Designing a minibinder against a Kineococcus diguanylate cyclase

A tryptophan on a beta strand is the landmark of this site on a diguanylate cyclase from Kineococcus. A largely hydrophobic patch lies to one side of it and an arginine-rich helix to the other.

Target sequence: MQDADYRRLVEDSPLATLLVHPTAGGWRTTWANTAAVELLAHPGLEQPAGVALSDLLHPDDLAGAVAVLDRGLTGDRTAFEWRFVRPDGTTVTVEVLMGPAGPLAAGDGTLGLACWDVSRHVARTRDLAHRATHDPLTGLPDRGLLEDRWVRARSRARRTGSVPVVAFCDVDGLKDLNDAHGHLAGDAALVRIAERLSGASRAEDTVARFGGDEFVVLAESAPDVEPQALAQRLREAVADVPVELPDGSTLRVSCSVGLVVDDPAASPAEVLARADRHMYEDKRRRRS

Starting binder, 64 residues forming two helices: MSEEEFRRLSERFARLYARFQEDQAEYEEVIGEIDDEEEQEMRESLRERFIELYDLYEELRRGR

Co-folded model of the target and the binder:
Amino acid sequence: MQDADYRRLVEDSPLATLLVHPTAGGWRTTWANTAAVELLAHPGLEQPAGVALSDLLHPDDLAGAVAVLDRGLTGDRTAFEWRFVRPDGTTVTVEVLMGPAGPLAAGDGTLGLACWDVSRHVARTRDLAHRATHDPLTGLPDRGLLEDRWVRARSRARRTGSVPVVAFCDVDGLKDLNDAHGHLAGDAALVRIAERLSGASRAEDTVARFGGDEFVVLAESAPDVEPQALAQRLREAVADVPVELPDGSTLRVSCSVGLVVDDPAASPAEVLARADRHMYEDKRRRRS
Amino acid sequence: MSEEEFRRLSERFARLYARFQEDQAEYEEVIGEIDDEEEQEMRESLRERFIELYDLYEELRRGR
Repeated sequence: MQDADYRRLVEDSPLATLLVHPTAGGWRTTWANTAAVELLAHPGLEQPAGVALSDLLHPDDLAGAVAVLDRGLTGDRTAFEWRFVRPDGTTVTVEVLMGPAGPLAAGDGTLGLACWDVSRHVARTRDLAHRATHDPLTGLPDRGLLEDRWVRARSRARRTGSVPVVAFCDVDGLKDLNDAHGHLAGDAALVRIAERLSGASRAEDTVARFGGDEFVVLAESAPDVEPQALAQRLREAVADVPVELPDGSTLRVSCSVGLVVDDPAASPAEVLARADRHMYEDKRRRRS
Repeated sequence: MSEEEFRRLSERFARLYARFQEDQAEYEEVIGEIDDEEEQEMRESLRERFIELYDLYEELRRGR
């Protein structure tokens, strides 16, 4: 009498659930409802042998998940965030809650898992955080993210002796460019300068848009990196930059660069003021 | 458990799940427009609802 109602609730429930069981080779699934099969998309979930958890979970999450499952039920109702990898290589981020297996399992160490897809929430939070810390025109870190990374670089420098190098960069004549050729020409110049500075920098360095026409490079590479070599590399990257306009014509832009070694006893503003003075001296030399 | 008890709990589960879906839809409408503290509170409320659903689902499964 209740078998059809039970099947509807358990097997056709919109709450994605599965059972997992410990074996000598690790944890494996033994059952999954329709919602879980649709969520995880692994054809082995419908097979009697089930699927090894090592074949379902993102490799970086496996050890932590095994540790949680090996502990078993503790009375705490903590949900865990795991990434499952579908056979097509896509991932789904899931909130997982452990519970007893109920009457469907023989008390042989089998655990129930309820799964809630949170992929959209995680992706949106990541996208919003990125937009909040990056310049939308150039894609570079903004002033706020630069300042945060600078504080952390100083903390690392105290432990390692690796003193950061700071470059201050200004696009020459950006206002005149905008006045002569319009706002889109200035935007194109900023994008091209950003690309050149990034290309001349290492992955661990920070290139940031600090202001309207201003960029800062924070280099925290090895402590023996020669500041003058970095300054020369940056100057060469932005000395003569072609900018293609929408009408097919090409303009040439340049960026003035001033560089100093960070001084942790000084405020960031004082360090930037020194870099700005070196940049002004560079600008004067180029003008003659 | 009795047939009447099973039906009562099943109806409660259906109501709680509908409420969870509504709460999740509300969260998705406002994510990114509310501050981090408010977002964390809504996410935690959703998690608490999820726990209630699973506890009730387990009770229904055991009642067989």

All structures and outcomes here are computed, and none has been confirmed by experiment. Each round makes its substitutions in the binder, starting from the best design so far, and is compared with that design.

1. What does L60R, near the end of helix 2, do? Prediction: It underperforms in silico. L60 rests against target L9, whereas the variant cannot be placed reliably on the target. A charged side chain probably suits that hydrophobic neighbor poorly.

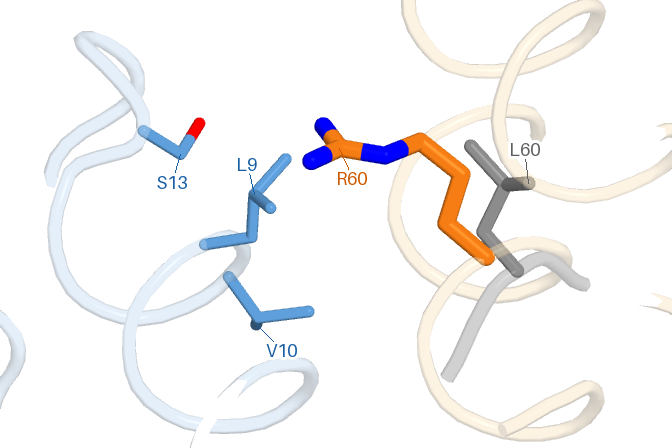
L60R beside target L9, V10 and S13, with the old side chain in gray, the new one in orange and target residues in blue. The close-ups each come from a single predicted structure, whose polar contacts are dashed; some don't hold up in repeat predictions, and the text doesn't count them.

2. How do R47T and E58Q, both in helix 2, fare? Prediction: The pair is predicted to bind worse. R47 forms a salt bridge with target E95, and E58 touches target P100. The variant has no dependable placement. Losing the bridge may contribute, but neither substitution is tested alone.

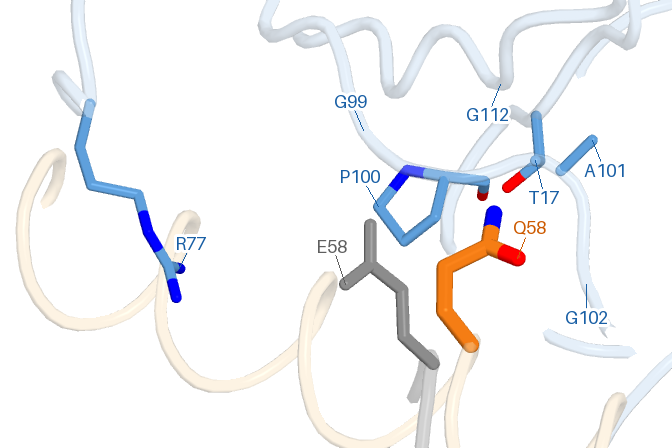
E58Q with target R77, P100 and nearby residues.

3. What follows from R62D, at the tip of helix 2? Prediction: It is predicted to bind far better and is carried forward. R62 only grazes the target loop at P100, G102 and P103, while D62 settles against P103. Binder E58 gains a salt bridge to target R77, and binder F50 reaches target E95. Reversing the charge may help this end of the helix approach R77.

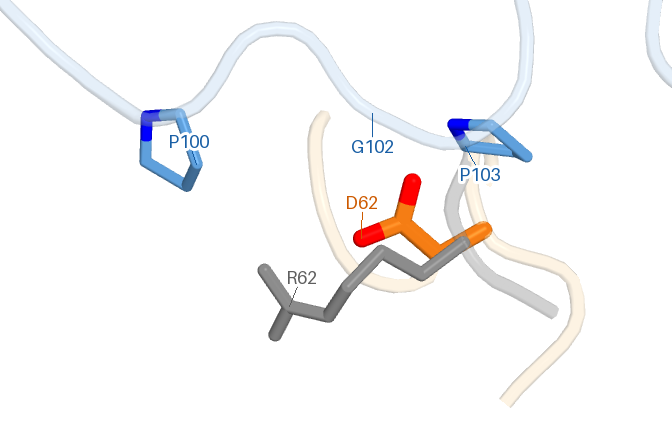
R62D beside target P100, G102 and P103.

4. Does E28Q, in helix 1, make a difference? Prediction: The predicted effect is strongly negative. E28 pairs with target R120, and with glutamine the binding position becomes uncertain. The two side chains are similar in size, so the missing charge is the likely cause.

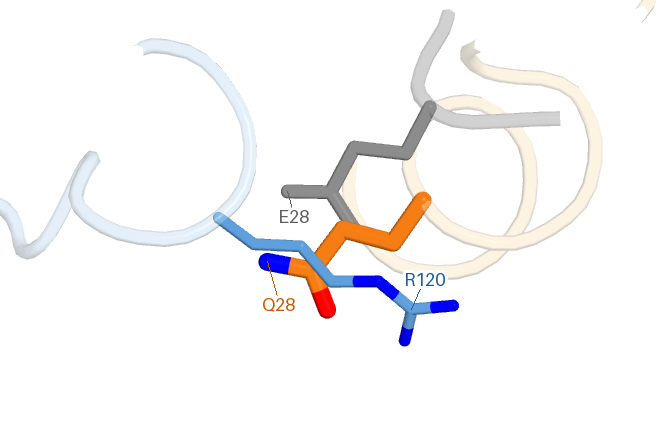
E28Q next to target R120.

5. What about F50R with E58D, in helix 2? Prediction: The variant is a far poorer predicted binder. F50 nestles among target L15, L97, A114 and W116, and E58 bridges to target R77; afterward, no convincing complex emerges. Burying a charge in that patch is plausibly costly, though the shorter aspartate may also struggle to reach R77.

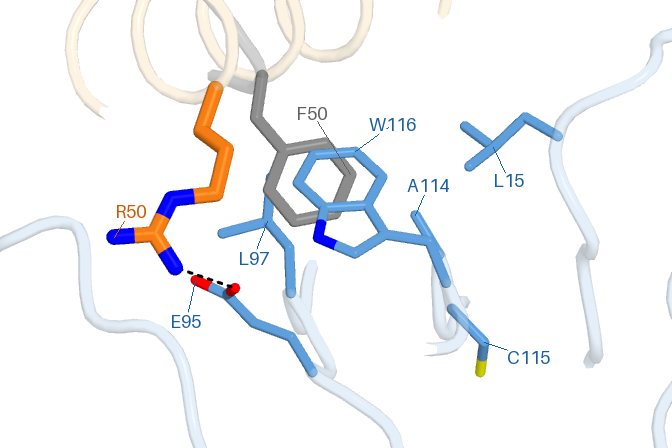
F50R among target L15, E95, L97, A114, C115 and W116.

6. How does Y57Q, in helix 2, compare? Prediction: It underperforms by a wide margin in silico. Y57 lies across target V10, S13, L15 and T17 and hydrogen bonds to T17. Glutamine bonds to both S13 and T17 but loses V10, suggesting that polar contacts cannot replace the ring's broad surface.

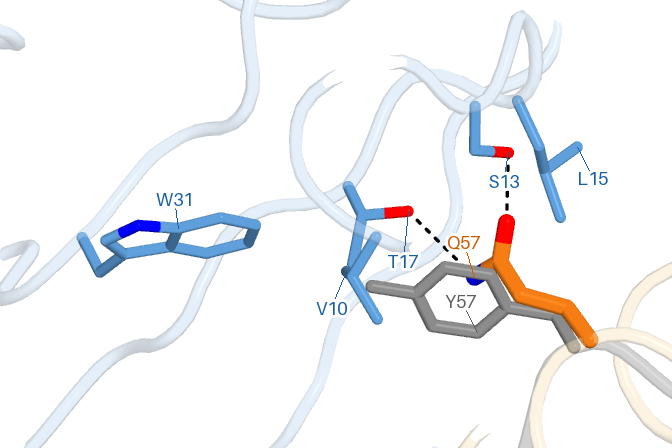
Y57Q with target V10, S13, L15, T17 and W31.

7. What is the effect of Y27N, in helix 1? Prediction: It is predicted to be harmless, with no clear gain, and is not kept. Y27 touches and hydrogen bonds to target H121, while asparagine finds no lasting partner. New contacts elsewhere, including a salt bridge from binder R43 to target E81, may compensate.

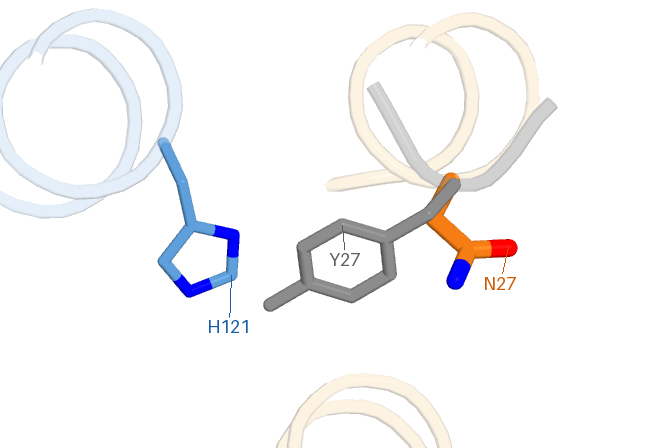
Y27N next to target H121.

8. How do E33A in helix 1 and R43H in helix 2 fare? Prediction: The variant outperforms the best design so far in silico, and both substitutions are kept. Position 33 only brushes target R124 before and after. R43 bridges to target E95 and touches W116; histidine keeps W116, hydrogen bonds to target E95 and H121, and fits against V118. That compact fit is the likelier explanation, but E33A may contribute.

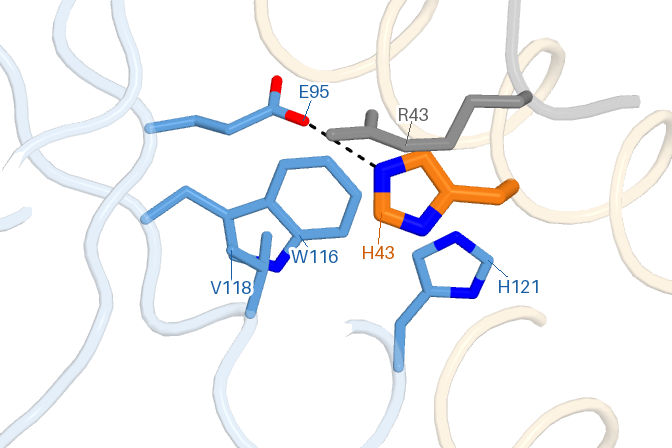
R43H among target E95, W116, V118 and H121.

9. What does Y57Q do in this updated design? Prediction: It is predicted to bind worse. Of the tyrosine's partners, target V10, S13, L15 and T17, glutamine retains only S13, through a hydrogen bond. As in round 6, the ring's packing appears to matter.

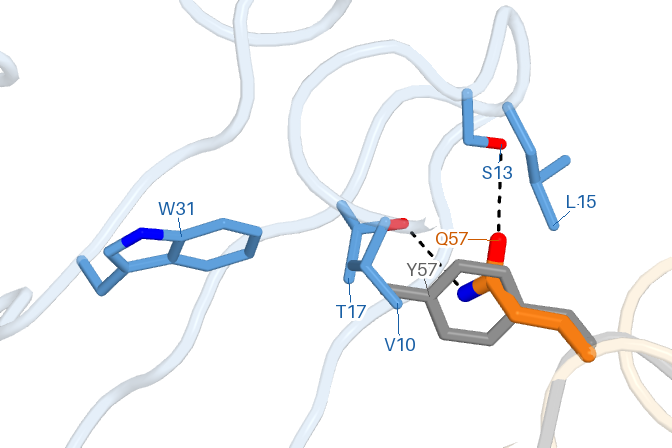
Y57Q beside target V10, S13, L15, T17 and W31.

10. What happens with L46W and E58V, in helix 2? Prediction: Together they are predicted to be very harmful. Position 46 still meets target W116 and adds E95, while binder H43 loses its hydrogen bond to E95. Valine keeps target P100 but cannot bridge to R77. Crowding by the larger ring, the lost charge or both could be responsible.

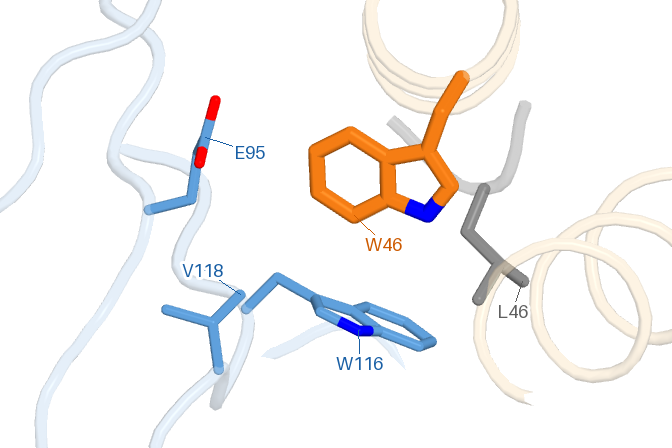
L46W with target E95, W116 and V118.

11. How do E28I and L60F, one in each helix, compare? Prediction: This is a much poorer predicted binder. Isoleucine still touches target R120 and adds a backbone hydrogen bond to R124, but forfeits the R120 salt bridge. Phenylalanine meets target L9 as leucine does. The lost charge echoes round 4, although the two effects cannot be separated.

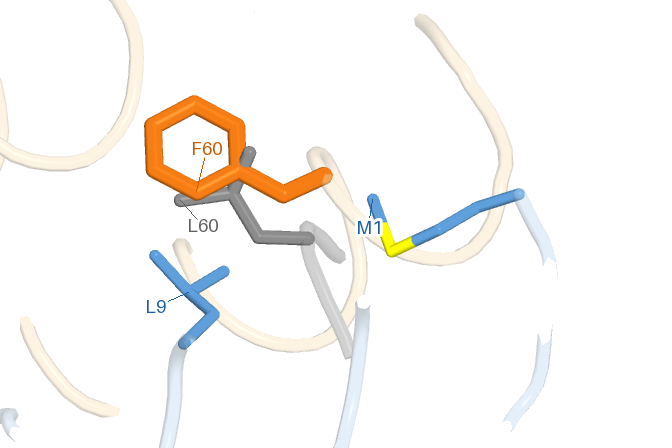
L60F beside target M1 and L9.

12. What does H43A do? Prediction: The predicted effect is large and negative. H43 sits among target E95, W116, V118 and H121, and with alanine the binder has no trustworthy placement. A methyl group presumably can neither fill that space nor replace the hydrogen bonds.

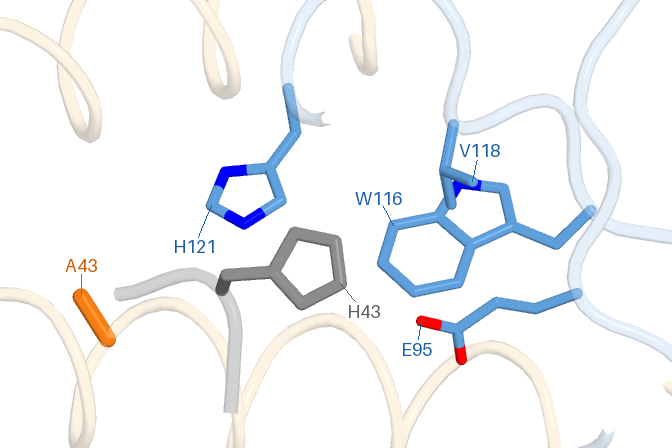
H43A laid onto the earlier design's pose, with target E95, W116, V118 and H121.

13. What follows from G32Y, late in helix 1? Prediction: It is predicted to be helpful and is carried forward. Glycine hardly reaches target R124, whereas tyrosine lies against R124 and D127 and hydrogen bonds to D127. The backbones of binder I31 and I34 also gain bonds to R124. The ring seems to extend the interface along the target helix.

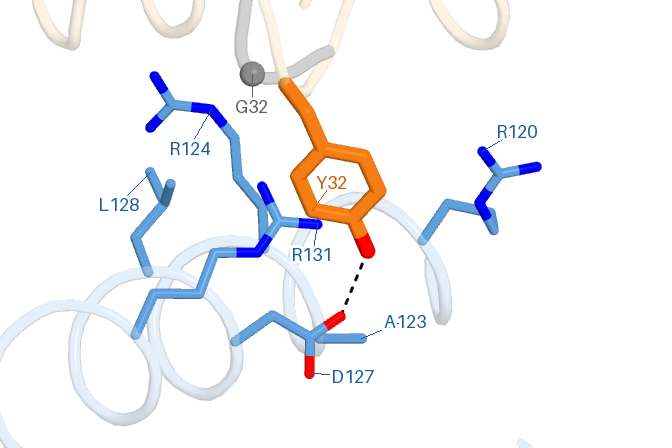
G32Y with target R124, D127 and nearby residues.

14. Do Y54F and R61K, in helix 2, make a difference? Prediction: The pair underperforms in silico. Phenylalanine keeps target L97 and A114 and adds M98, but loses L15, R77 and G99. Lysine preserves the hydrogen bond to the target P100 backbone while trading V10 for A101. The missing hydroxyl or the smaller charged group may loosen the fit.

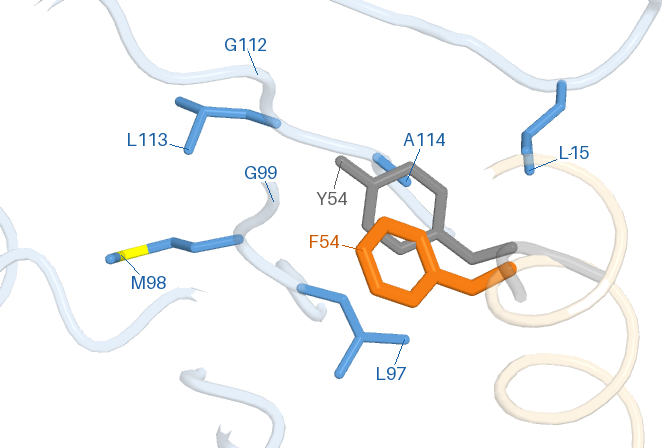
Y54F among target L15, L97, M98, G99 and A114.

15. What about F13K in helix 1 with L46R in helix 2? Prediction: They are predicted to bind far worse. F13 leans on target P14, while lysine shifts to target L9 and bonds to its backbone. Arginine stays against target W116, as leucine does. Both put charge on nonpolar surfaces, so either could carry the cost.

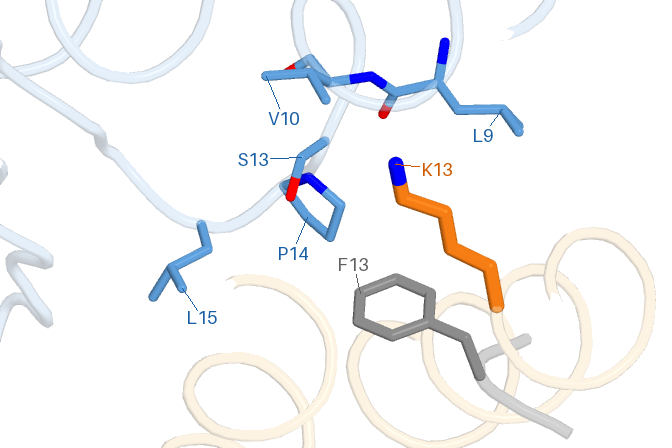
F13K with target L9, V10, S13, P14 and L15.

16. How does I31L, in helix 1, fare? Prediction: The predicted effect is neutral, and I31 stays. Both residues contact target R120 and R124 and make a backbone hydrogen bond to R124. The branching of the side chain apparently matters little here.

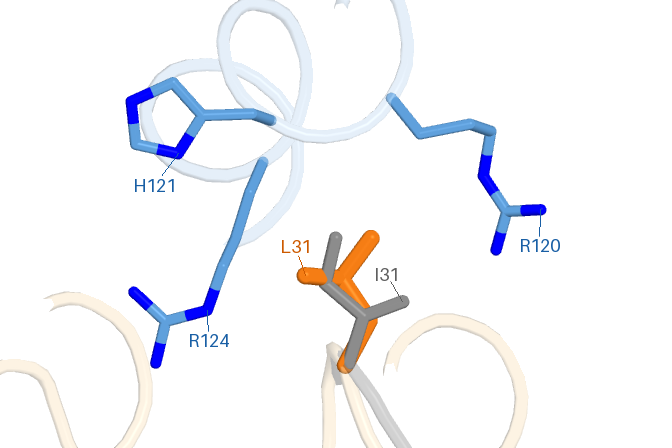
I31L beside target R120, H121 and R124.

17. What do Y54M and L60G, in helix 2, do? Prediction: The variant greatly underperforms in silico. Y54 covers target L15, R77, L97, G99 and A114, while L60 only skims target M1 and L9. The variant's placement is too uncertain to assign contacts. Losing the ring could weaken packing, and glycine could fray the helix.

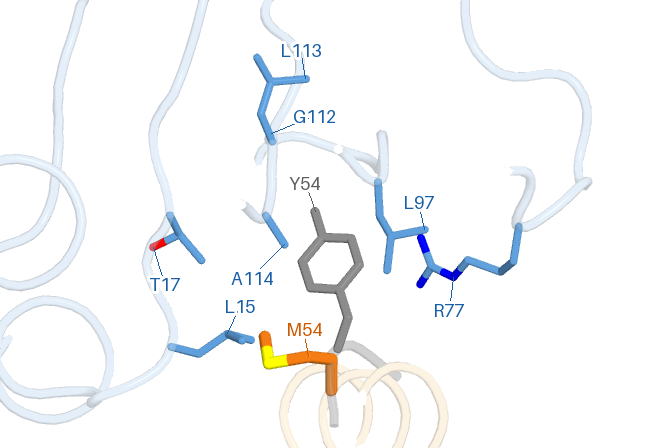
Y54M laid onto the earlier design's pose, with target L15, R77, L97 and A114.

The best design overall carries G32Y, E33A, R43H and R62D. It has a confidently modelled interface and is predicted to bind far better than the start.

Final sequence: MSEEEFRRLSERFARLYARFQEDQAEYEEVIYAIDDEEEQEMHESLRERFIELYDLYEELRDGR

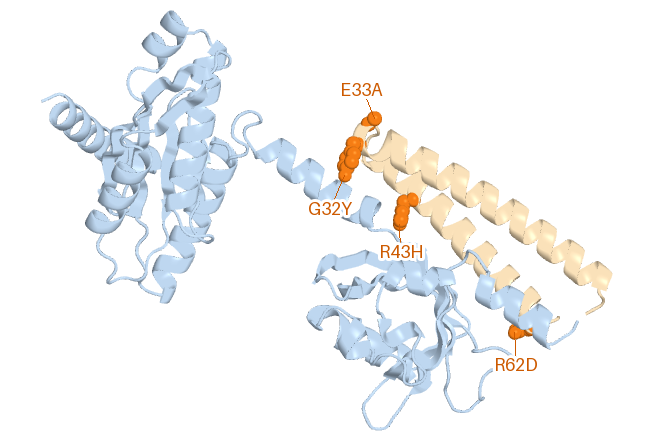
The whole final complex, with the target in pale blue, the binder in pale orange and side chains that differ from the start as orange spheres.

What does this target want from a binder? The predictions favor aromatic side chains along helix 2, with F50, Y54 and Y57 covering the patch around target L15 and L97. The evidence is cleanest for Y57, since the others change only in pairs. Near target W116, they favor a compact hydrogen-bonding ring at binder position 43 and, less certainly, leucine at 46. Tyrosine at binder position 32 suits target R124 and D127.

Acidic residues are favored at binder position 28, facing target R120 (although that salt bridge is absent from the final model), and at 62, beside the target's proline-containing loop. Binder E58 and R47 pair with target R77 and E95, respectively, but their individual worth is untested. Binder positions 27 and 31 tolerate the substitutions tried.

The predictions argue against neutralizing binder E28, trimming H43 to alanine, giving up the Y57 ring or placing arginine at 60. Paired substitutions also caution against positive charge at the hydrophobic binder positions 13, 46 and 50.